The surface this antibody Fv covered was a patch of strands and adjoining loops on an adhesin from Photorhabdus heterorhabditis. All structures and binding outcomes here were computed, and none was checked by experiment.

The target, possibly one domain of the protein: MQQQGKDTLSLTTRRLDNQRGTLAGNGNLNLKATTVDNRHGHIVAADKGSLTLAAKDTLDNQSGRLEAGNALQLRASQLNNSQGSIVAAGDSATLTVGKAIQNAHGHLEAKTRGIK

The starting Fv: VH: DVQLQESGPSLVKPSQTLSLTCSVTGDSSTRLGYSWIRKFPGNRLEYMGYVHYSGTTIYNPSLKSRISITRDTSKNQYYLDLNSVTTEDTATYYCANSRLDYWGQGTLVTVSA VL: DIVLTQSPATLSVTPGNSVSLSCRASQSILISLHWYQQKSHESPRLLIKFAAFLRSGIPSRFSGSGSGTDFTLSINSVETEDFGMYFCQQDLGYPWTFGGGTKLEIK

Backbone model:
């Protein structure tokens, strides 16, 4: 799914399954789910957009790509970024993870980083 | 905004090591990576590799063990060393941020006897 | 390595006319295709990220489309400042690679 406009795209669902898929836009992306499966997928707020992604339980970004042109906020109980990429190109990346982070060979890049 | 500037010699003799510096200003981040790219005569671009702020590197396999990319985070400088150069290494060398959004102005390096 | 093939190698156009530039990948790169402009004696300038997303500050006459293996950069009503080299670049597979370029020149 691709969105060209600058408007915020908001999605709330129980399970967000973006395996090998694409979820992208030029505006802000605000995504909420119980579980997020982004293995080998792309979730991108391009240009100057910000990405907010909240998973009540698991966020699986193994070999996936989460990118925001501005700021990136992730919330989850468990985060797996092994071999994955999380990039906030213009501002901060804030990761709030309640139980566990796996990050083997993972990439995290931002101007300012916060992991809680 | 990030400003990048390449510096180093413009002429290097065959078999020597080509050494360049990328000076980064205007960057307040502590977790950035920076890349090196070169443009050959004839307009062919080649991604050479990058170094992460942590010191982790990834290199283009075509450059094998000839390439070394390092950094000095206290000076916010990033370095390219290319060993055993030949005339085929003549190119304009650019540094850029990790995702190639911002590029330096480039520096032409000629390898000649 | 993922090979990006750009065509045509040279494209001559009268200012005011529209053009399309092609980039074809040797395997699927989803939307991980980016477009750069390089004028003489300048560094590359990012125009479009992720196949279709125009960078802030780039004129709206530039647009991109495609996914998978076939990608297009379009310039609607070319202006004299648009002449120069255009490169596509992929960052899905390592090593990252560039296309061979398309030269846009005045007709």
């Amino acid at each position: 799914m691709q969105q060209q406009g600058k408007d915020t795209l908001s999605l709330t669902t129980r399970r967000l399954d973006n395996q090998r898929g694409t979820l992208a836009g030029n505006g802000n992306l605000n995504l909420k789910a119980t579980t997020v499966d982004n293995r080998h997928g792309h979730i991108v707020a391009a240009d100057k957009g910000s990405l907010t992604l909240a998973a009540k339980d698991t966020l699986d970004n193994q070999s996936g790509r989460l990118e925001a042109g501005n700021a990136l906020q992730l919330r989850a109980s468990q985060l797996n970024n092994s071999q994955g990429s999380i990039v906030a190109a213009g501002d901060s990346a804030t990761l709030t993870v309640g139980k566990a982070i796996q990050n083997a060979h993972g990439h995290l890049e931002a101007k300012t980083r916060g992991i809680k | 905004d990030v400003q990048l500037q390449e510096s180093g010699p413009s002429l290097v003799k065959p078999s020597q090591t080509l050494s360049l510096t990328c000076s980064v200003t205007g960057d307040s981040s502590t977790r950035l990576g920076y890349s090196w790219i070169r443009k050959f005569p004839g307009n062919r671009l080649e991604y050479m590799g990058y170094v992460h702020y942590s010191g982790t590197t990834i290199y283009n396999p075509s450059l094998k063990s000839r390439i070394s990319i390092t950094r000095d985070t206290s000076k916010n400088q990033y370095y390219l060393d290319l060993n055993s150069v030949t005339t085929e290494d003549t190119a304009t060398y650019y540094c850029a941020n990790s995702r190639l959004d911002y590029w330096g102005q480039g520096t032409l390096v000629t390898v000649s006897a | 390595d993922i090979v990006l093939t750009q065509s045509p190698a040279t494209l001559s156009v009268t200012p005011g006319n529209s053009v399309s530039l092609s980039c074809r990948a040797s395997q699927s790169i989803l939307i991980s295709l980016h477009w750069y402009q390089q004028k003489s004696h300048e560094s590359p300038r990012l125009l479009i990220k992720f196949a279709a997303f125009l960078r802030s500050g780039i004129p709206s006459r530039f647009s991109g489309s495609g996914s998978g293996t076939d990608f297009t950069l379009s310039i609607n009503s070319v202006e004299t400042e648009d002449f120069g080299m255009y490169f596509c670049q992929q960052d899905l597979g390592y090593p990252w690679t560039f296309g061979g370029g398309t030269k846009l020149e005045i007709k």

Binder residues are marked HC (heavy chain) or LC (light chain) and numbered sequentially along each chain; unmarked residues are the target's. Each variant was compared with the parent, the best design up to that point.

The HC Leu32 to His variant was predicted to bind less strongly. In CDR-H1, the leucine had rested against Glu109, whereas histidine gave no reliable pose. A rigid, polar ring may have fitted poorly there.

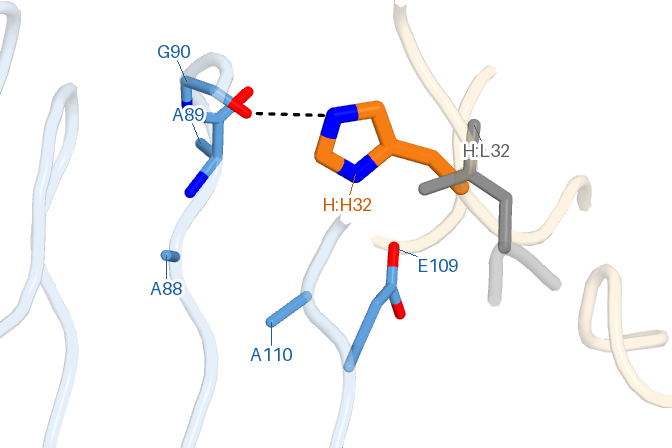
HC Leu32 to His near Ala89, Glu109 and Ala110, with the old side chain gray, the new one orange and target residues blue. Each close-up shows one of several predicted models, with close polar atoms joined by dashes; the text follows the consensus of the predictions, so the two can differ.

The variant with LC Phe53 to His and LC Arg55 to Lys, both in CDR-L2, was a far weaker binder when modelled with the target. LC Phe53 had lain across Gln2, Ala24, Gly25, Asn26 and Ala46, while LC Arg55 only grazed Asp47. The variant found no dependable placement. Losing the phenyl ring was the likelier cause, though the pairing left that open.

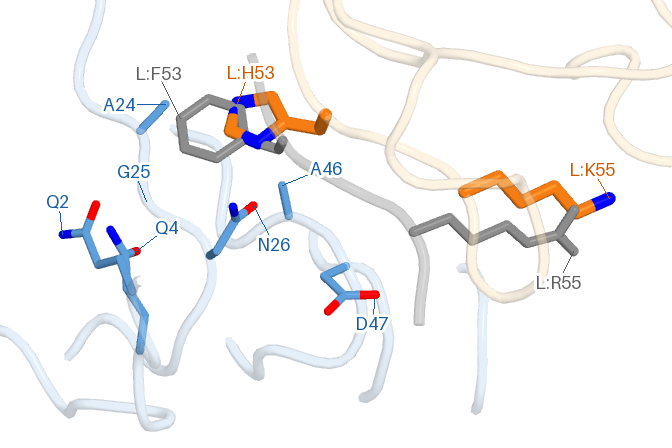
LC Phe53 to His and LC Arg55 to Lys, with Ala24, Gly25, Asn26, Ala46 and Asp47.

Introducing HC Ser98 to Thr in CDR-H3 was predicted to leave binding intact. Threonine kept the hydroxyl's hydrogen bond to Glu109 and added some packing against it, and HC His52 gained a hydrogen bond to the Leu108 backbone. These brought no clear benefit, so the parent stayed.

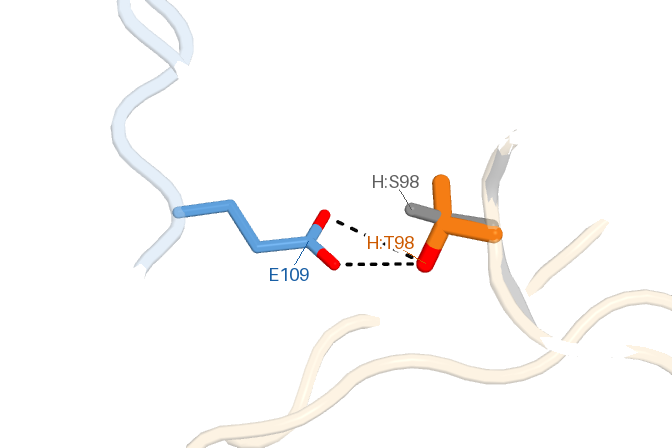
HC Ser98 to Thr beside Glu109.

Grafting LC Phe50 to Leu onto the parent greatly loosened its modelled grip. This CDR-L2 ring had packed against Val44, Arg65 and Glu67, and with leucine no convincing complex formed. Hydrophobicity alone seemed insufficient: a flat aromatic face can cover a valine and the stems of long charged side chains together.

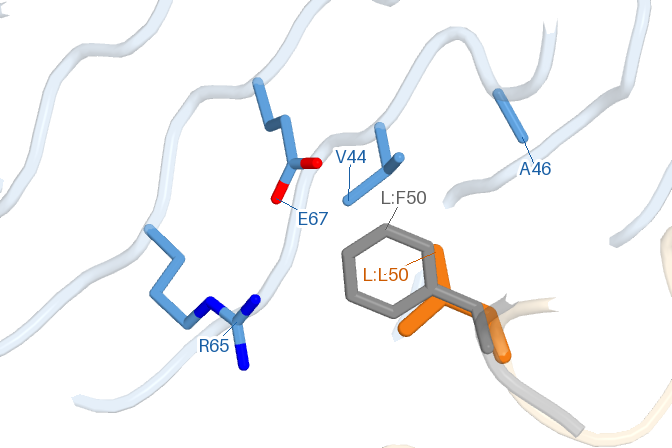
LC Phe50 to Leu among Val44, Ala46, Arg65 and Glu67.

When LC Phe53 to Thr was introduced, predicted binding was sharply weakened. The broad contact around Ala24 and Gly25 gave way to an uncertain pose. Such small residues leave room for a ring to lie close to the backbone, a role that both short threonine and polar histidine presumably filled poorly.

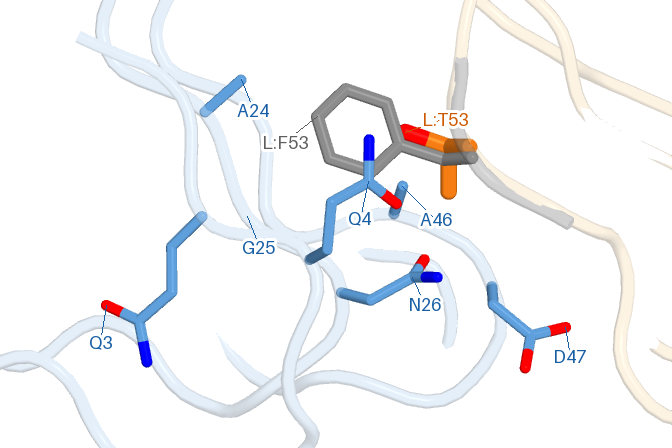
LC Phe53 to Thr, laid onto the parent's pose, near Ala24, Gly25, Asn26 and Ala46.

HC Leu32 to Asn seemed to hurt binding in the model. As with histidine, the packing on Glu109 was replaced by no trustworthy pose. Asparagine is close to leucine in size, which suggested that a polar group of that bulk was unwelcome.

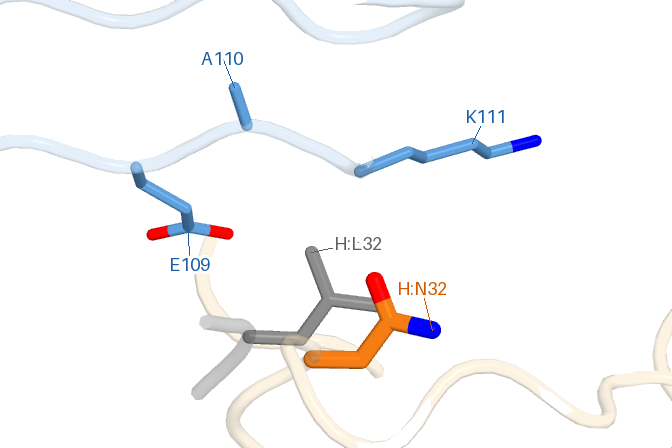
HC Leu32 to Asn beside Glu109, Ala110 and Lys111.

The variant combining HC Thr30 to Ser in CDR-H1 with LC Tyr94 to Arg in CDR-L3 was computed to bind more strongly. Neither position touched the target consistently before or after, so the contacts did not explain the gain. Both mutations went into the new parent.

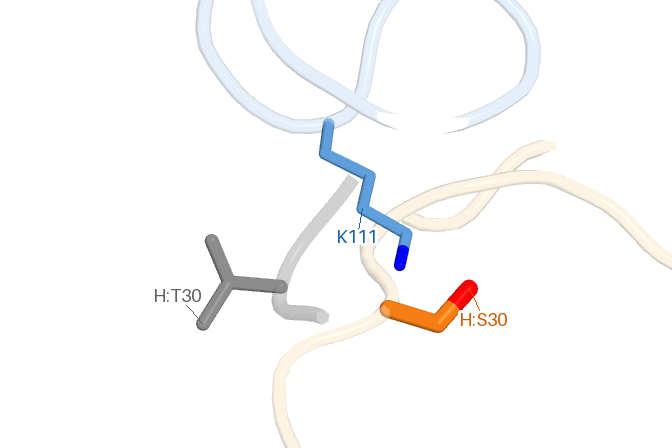
HC Thr30 to Ser near Lys111, with the old binder laid onto the new pose.

Modelled in complex, the variant with HC Arg31 to Phe and LC Ser32 to Ala was seemingly a stronger binder. HC Arg31 had brushed Ala110 and Lys111, and phenylalanine just reached Lys111. In CDR-L1, alanine gave up the serine's hydrogen bond to Arg65, keeping only light contact with it and His42.

The pose also shifted. HC Ser29 gained a hydrogen bond to Lys111 and HC His52 one to Ala110, while LC Phe50 traded Arg65 for His42. The bonds from HC Ser98 to Glu109 and LC Leu54 to Asn26 disappeared. Removing a positive charge near Lys111 may have helped, but neither mutation was tested alone. Both were carried forward.

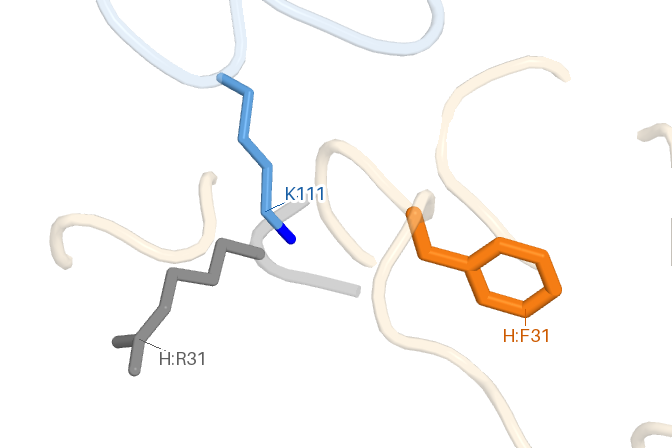
HC Arg31 to Phe near Lys111, with the old binder laid onto the new pose.

Introducing LC Leu92 to Gln in CDR-L3 raised predicted binding. Leucine had only skimmed Arg65, whereas the glutamine amide hydrogen-bonded to His42, plausibly turning an underused position into a polar anchor. LC Phe50 returned from His42 to Arg65, LC Leu54 regained its backbone bond to Asn26, and LC Asp91 no longer sat close to the like-charged Glu67. HC His52 swapped its Ala110 bond for packing on Glu109. This became the parent.

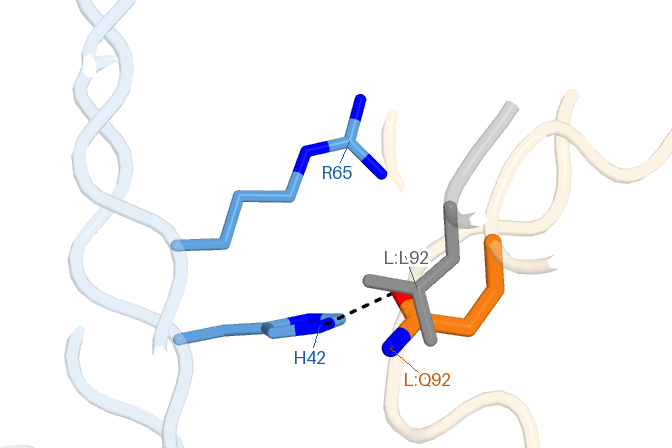
LC Leu92 to Gln with His42 and Arg65.

Grafting on LC Phe50 to Met together with LC Leu54 to Val badly loosened the computed grip. Methionine still reached Val44 and Arg65 but lost Ala46 and Glu67. Its CDR-L2 neighbour, now valine, lost the backbone bond to Asn26. New packing of HC Arg99 on Ala89 did not compensate. Given the earlier leucine result, the missing ring was the main suspect.

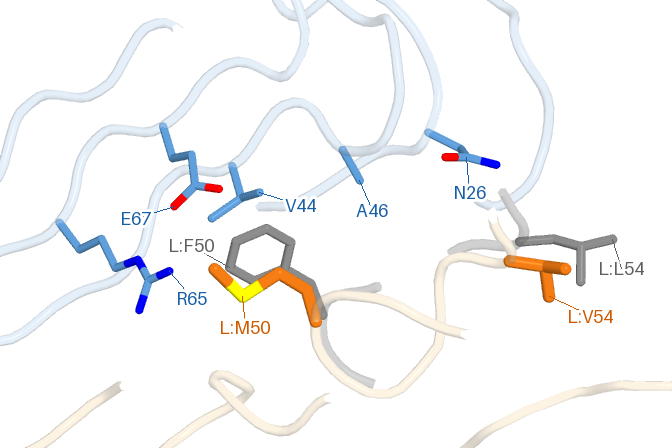
LC Phe50 to Met and LC Leu54 to Val, with Asn26, Val44, Ala46, Arg65 and Glu67.

When HC Leu32 to Ser and LC Ala52 to Met were introduced, predicted binding was essentially unchanged, and neither was kept. Serine lost the leucine's contact with Lys111 but still packed on Glu109 and Ala110, and it hydrogen-bonded to Glu109. HC Ser98 also bonded to that glutamate, while HC His52 left it. In CDR-L2, methionine turned faint contacts into packing on Gln2 and a backbone bond to Gln4. A small hydroxyl may have fitted where histidine and asparagine had not, although the newer parent or the methionine could have masked a cost.

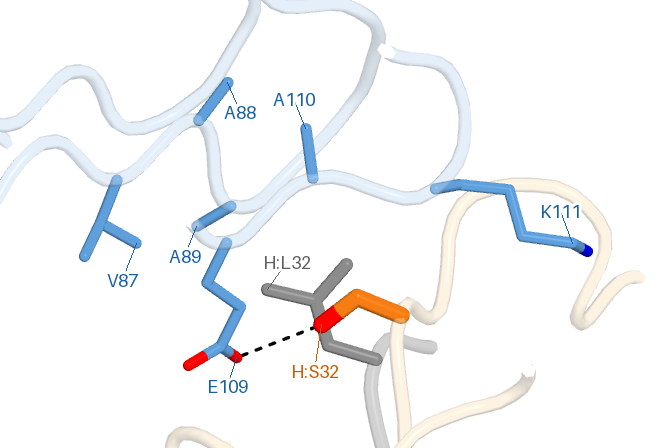
HC Leu32 to Ser near Ala89, Glu109, Ala110 and Lys111.

HC Ser29 to Asn with HC Ser30 to Lys seemed not to matter for modelled binding. The first position stayed in marginal contact with Lys111, and the second lost its packing on Gly90. That contact was apparently dispensable, and the parent stood.

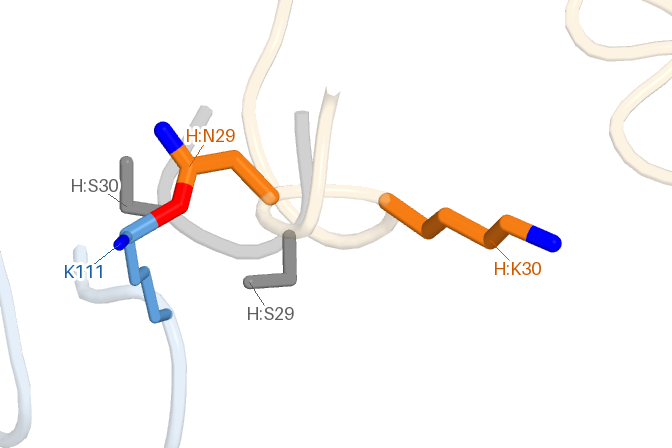
HC Ser29 to Asn and HC Ser30 to Lys near Lys111, with the old binder laid onto the new pose.

The HC His52 to Lys variant, in CDR-H2, was predicted to bind more strongly and became the parent. Histidine had packed on Glu109, yet lysine hardly touched it. A positive charge near the glutamate could have helped at a distance, but no salt bridge appeared, so the contacts left the gain unexplained.

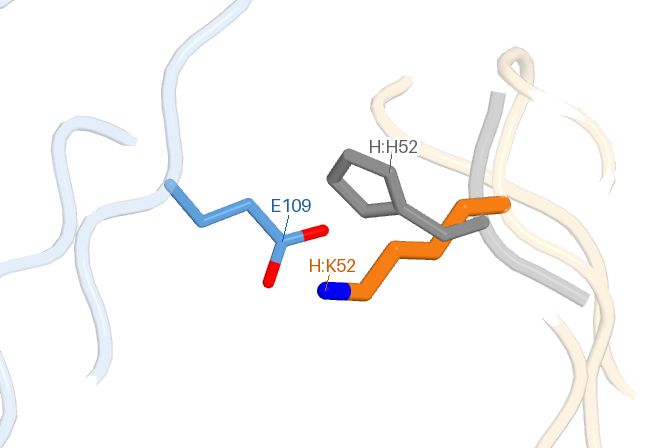
HC His52 to Lys near Glu109.

The variant with HC Ser28 to Ala and HC Phe31 to Val was seemingly no different as a binder in the model, and was not kept. Alanine lost a glancing contact with Lys111, and the backbone bonds from HC Ser29 and HC Phe31 to that lysine went too. This edge of CDR-H1 appeared to need neither those bonds nor the ring.

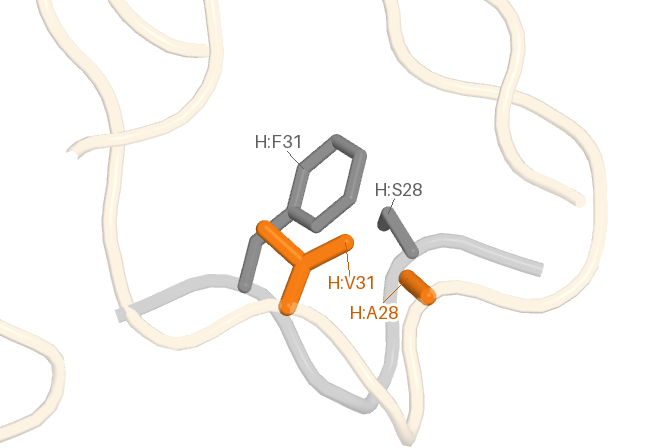
HC Ser28 to Ala and HC Phe31 to Val, with no target residue close enough to draw.

Introducing HC Ser30 to Asn and LC Leu54 to Thr was expected to leave binding intact, so the parent was retained. Asparagine still packed on Gly90, and threonine preserved the backbone bond to Asn26. Since threonine is branched like valine, this hinted again that methionine had driven the earlier loss.

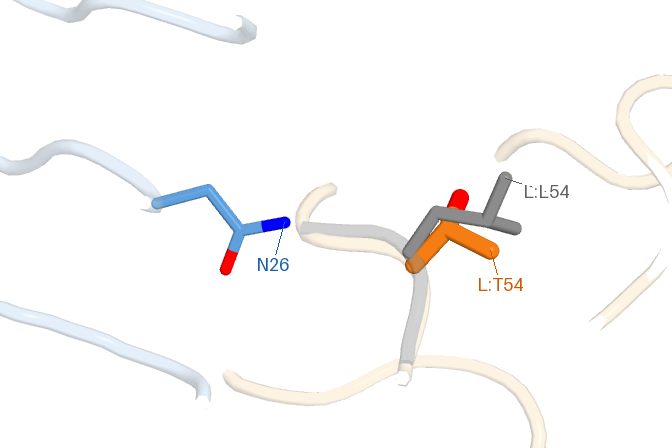
LC Leu54 to Thr beside Asn26.

The best design overall carried HC Thr30 to Ser, HC Arg31 to Phe, HC His52 to Lys, LC Ser32 to Ala, LC Leu92 to Gln and LC Tyr94 to Arg. It had a confidently modelled interface and was predicted to bind far better than the start.

Its sequence: VH: DVQLQESGPSLVKPSQTLSLTCSVTGDSSSFLGYSWIRKFPGNRLEYMGYVKYSGTTIYNPSLKSRISITRDTSKNQYYLDLNSVTTEDTATYYCANSRLDYWGQGTLVTVSA VL: DIVLTQSPATLSVTPGNSVSLSCRASQSILIALHWYQQKSHESPRLLIKFAAFLRSGIPSRFSGSGSGTDFTLSINSVETEDFGMYFCQQDQGRPWTFGGGTKLEIK

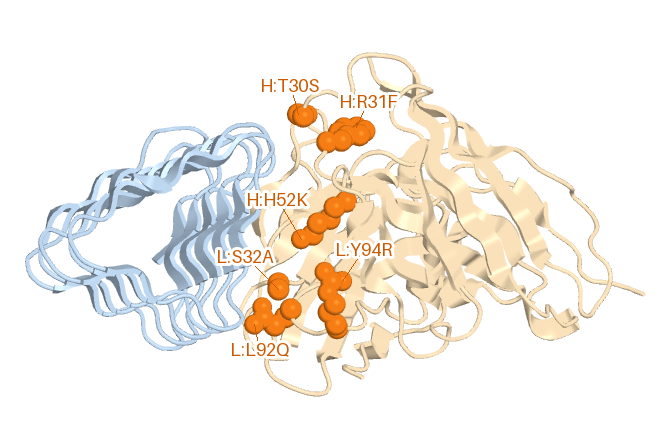
The whole final complex, target pale blue and binder pale orange, with side chains that differ from the start as orange spheres.

Above all, the predictions favored two aromatic rings in CDR-L2: LC Phe50 over Val44, Ala46, Arg65 and Glu67, and LC Phe53 over the patch around Ala24 and Gly25. Around them sat LC Leu30 and LC Ile31, packing near His42, and polar partners: LC Gln92 for His42, LC Asp91 in a salt bridge with Arg65, and LC Ser56 for Asp47. Of these supporting residues, only the glutamine was tested.

Near Glu109, the models favored leucine at HC 32, with serine possibly tolerated, and lysine at HC 52, while HC 28 to 31 were fairly forgiving. The changes they argued against were aliphatic or polar replacements for either LC ring, and medium-sized polar side chains at HC 32.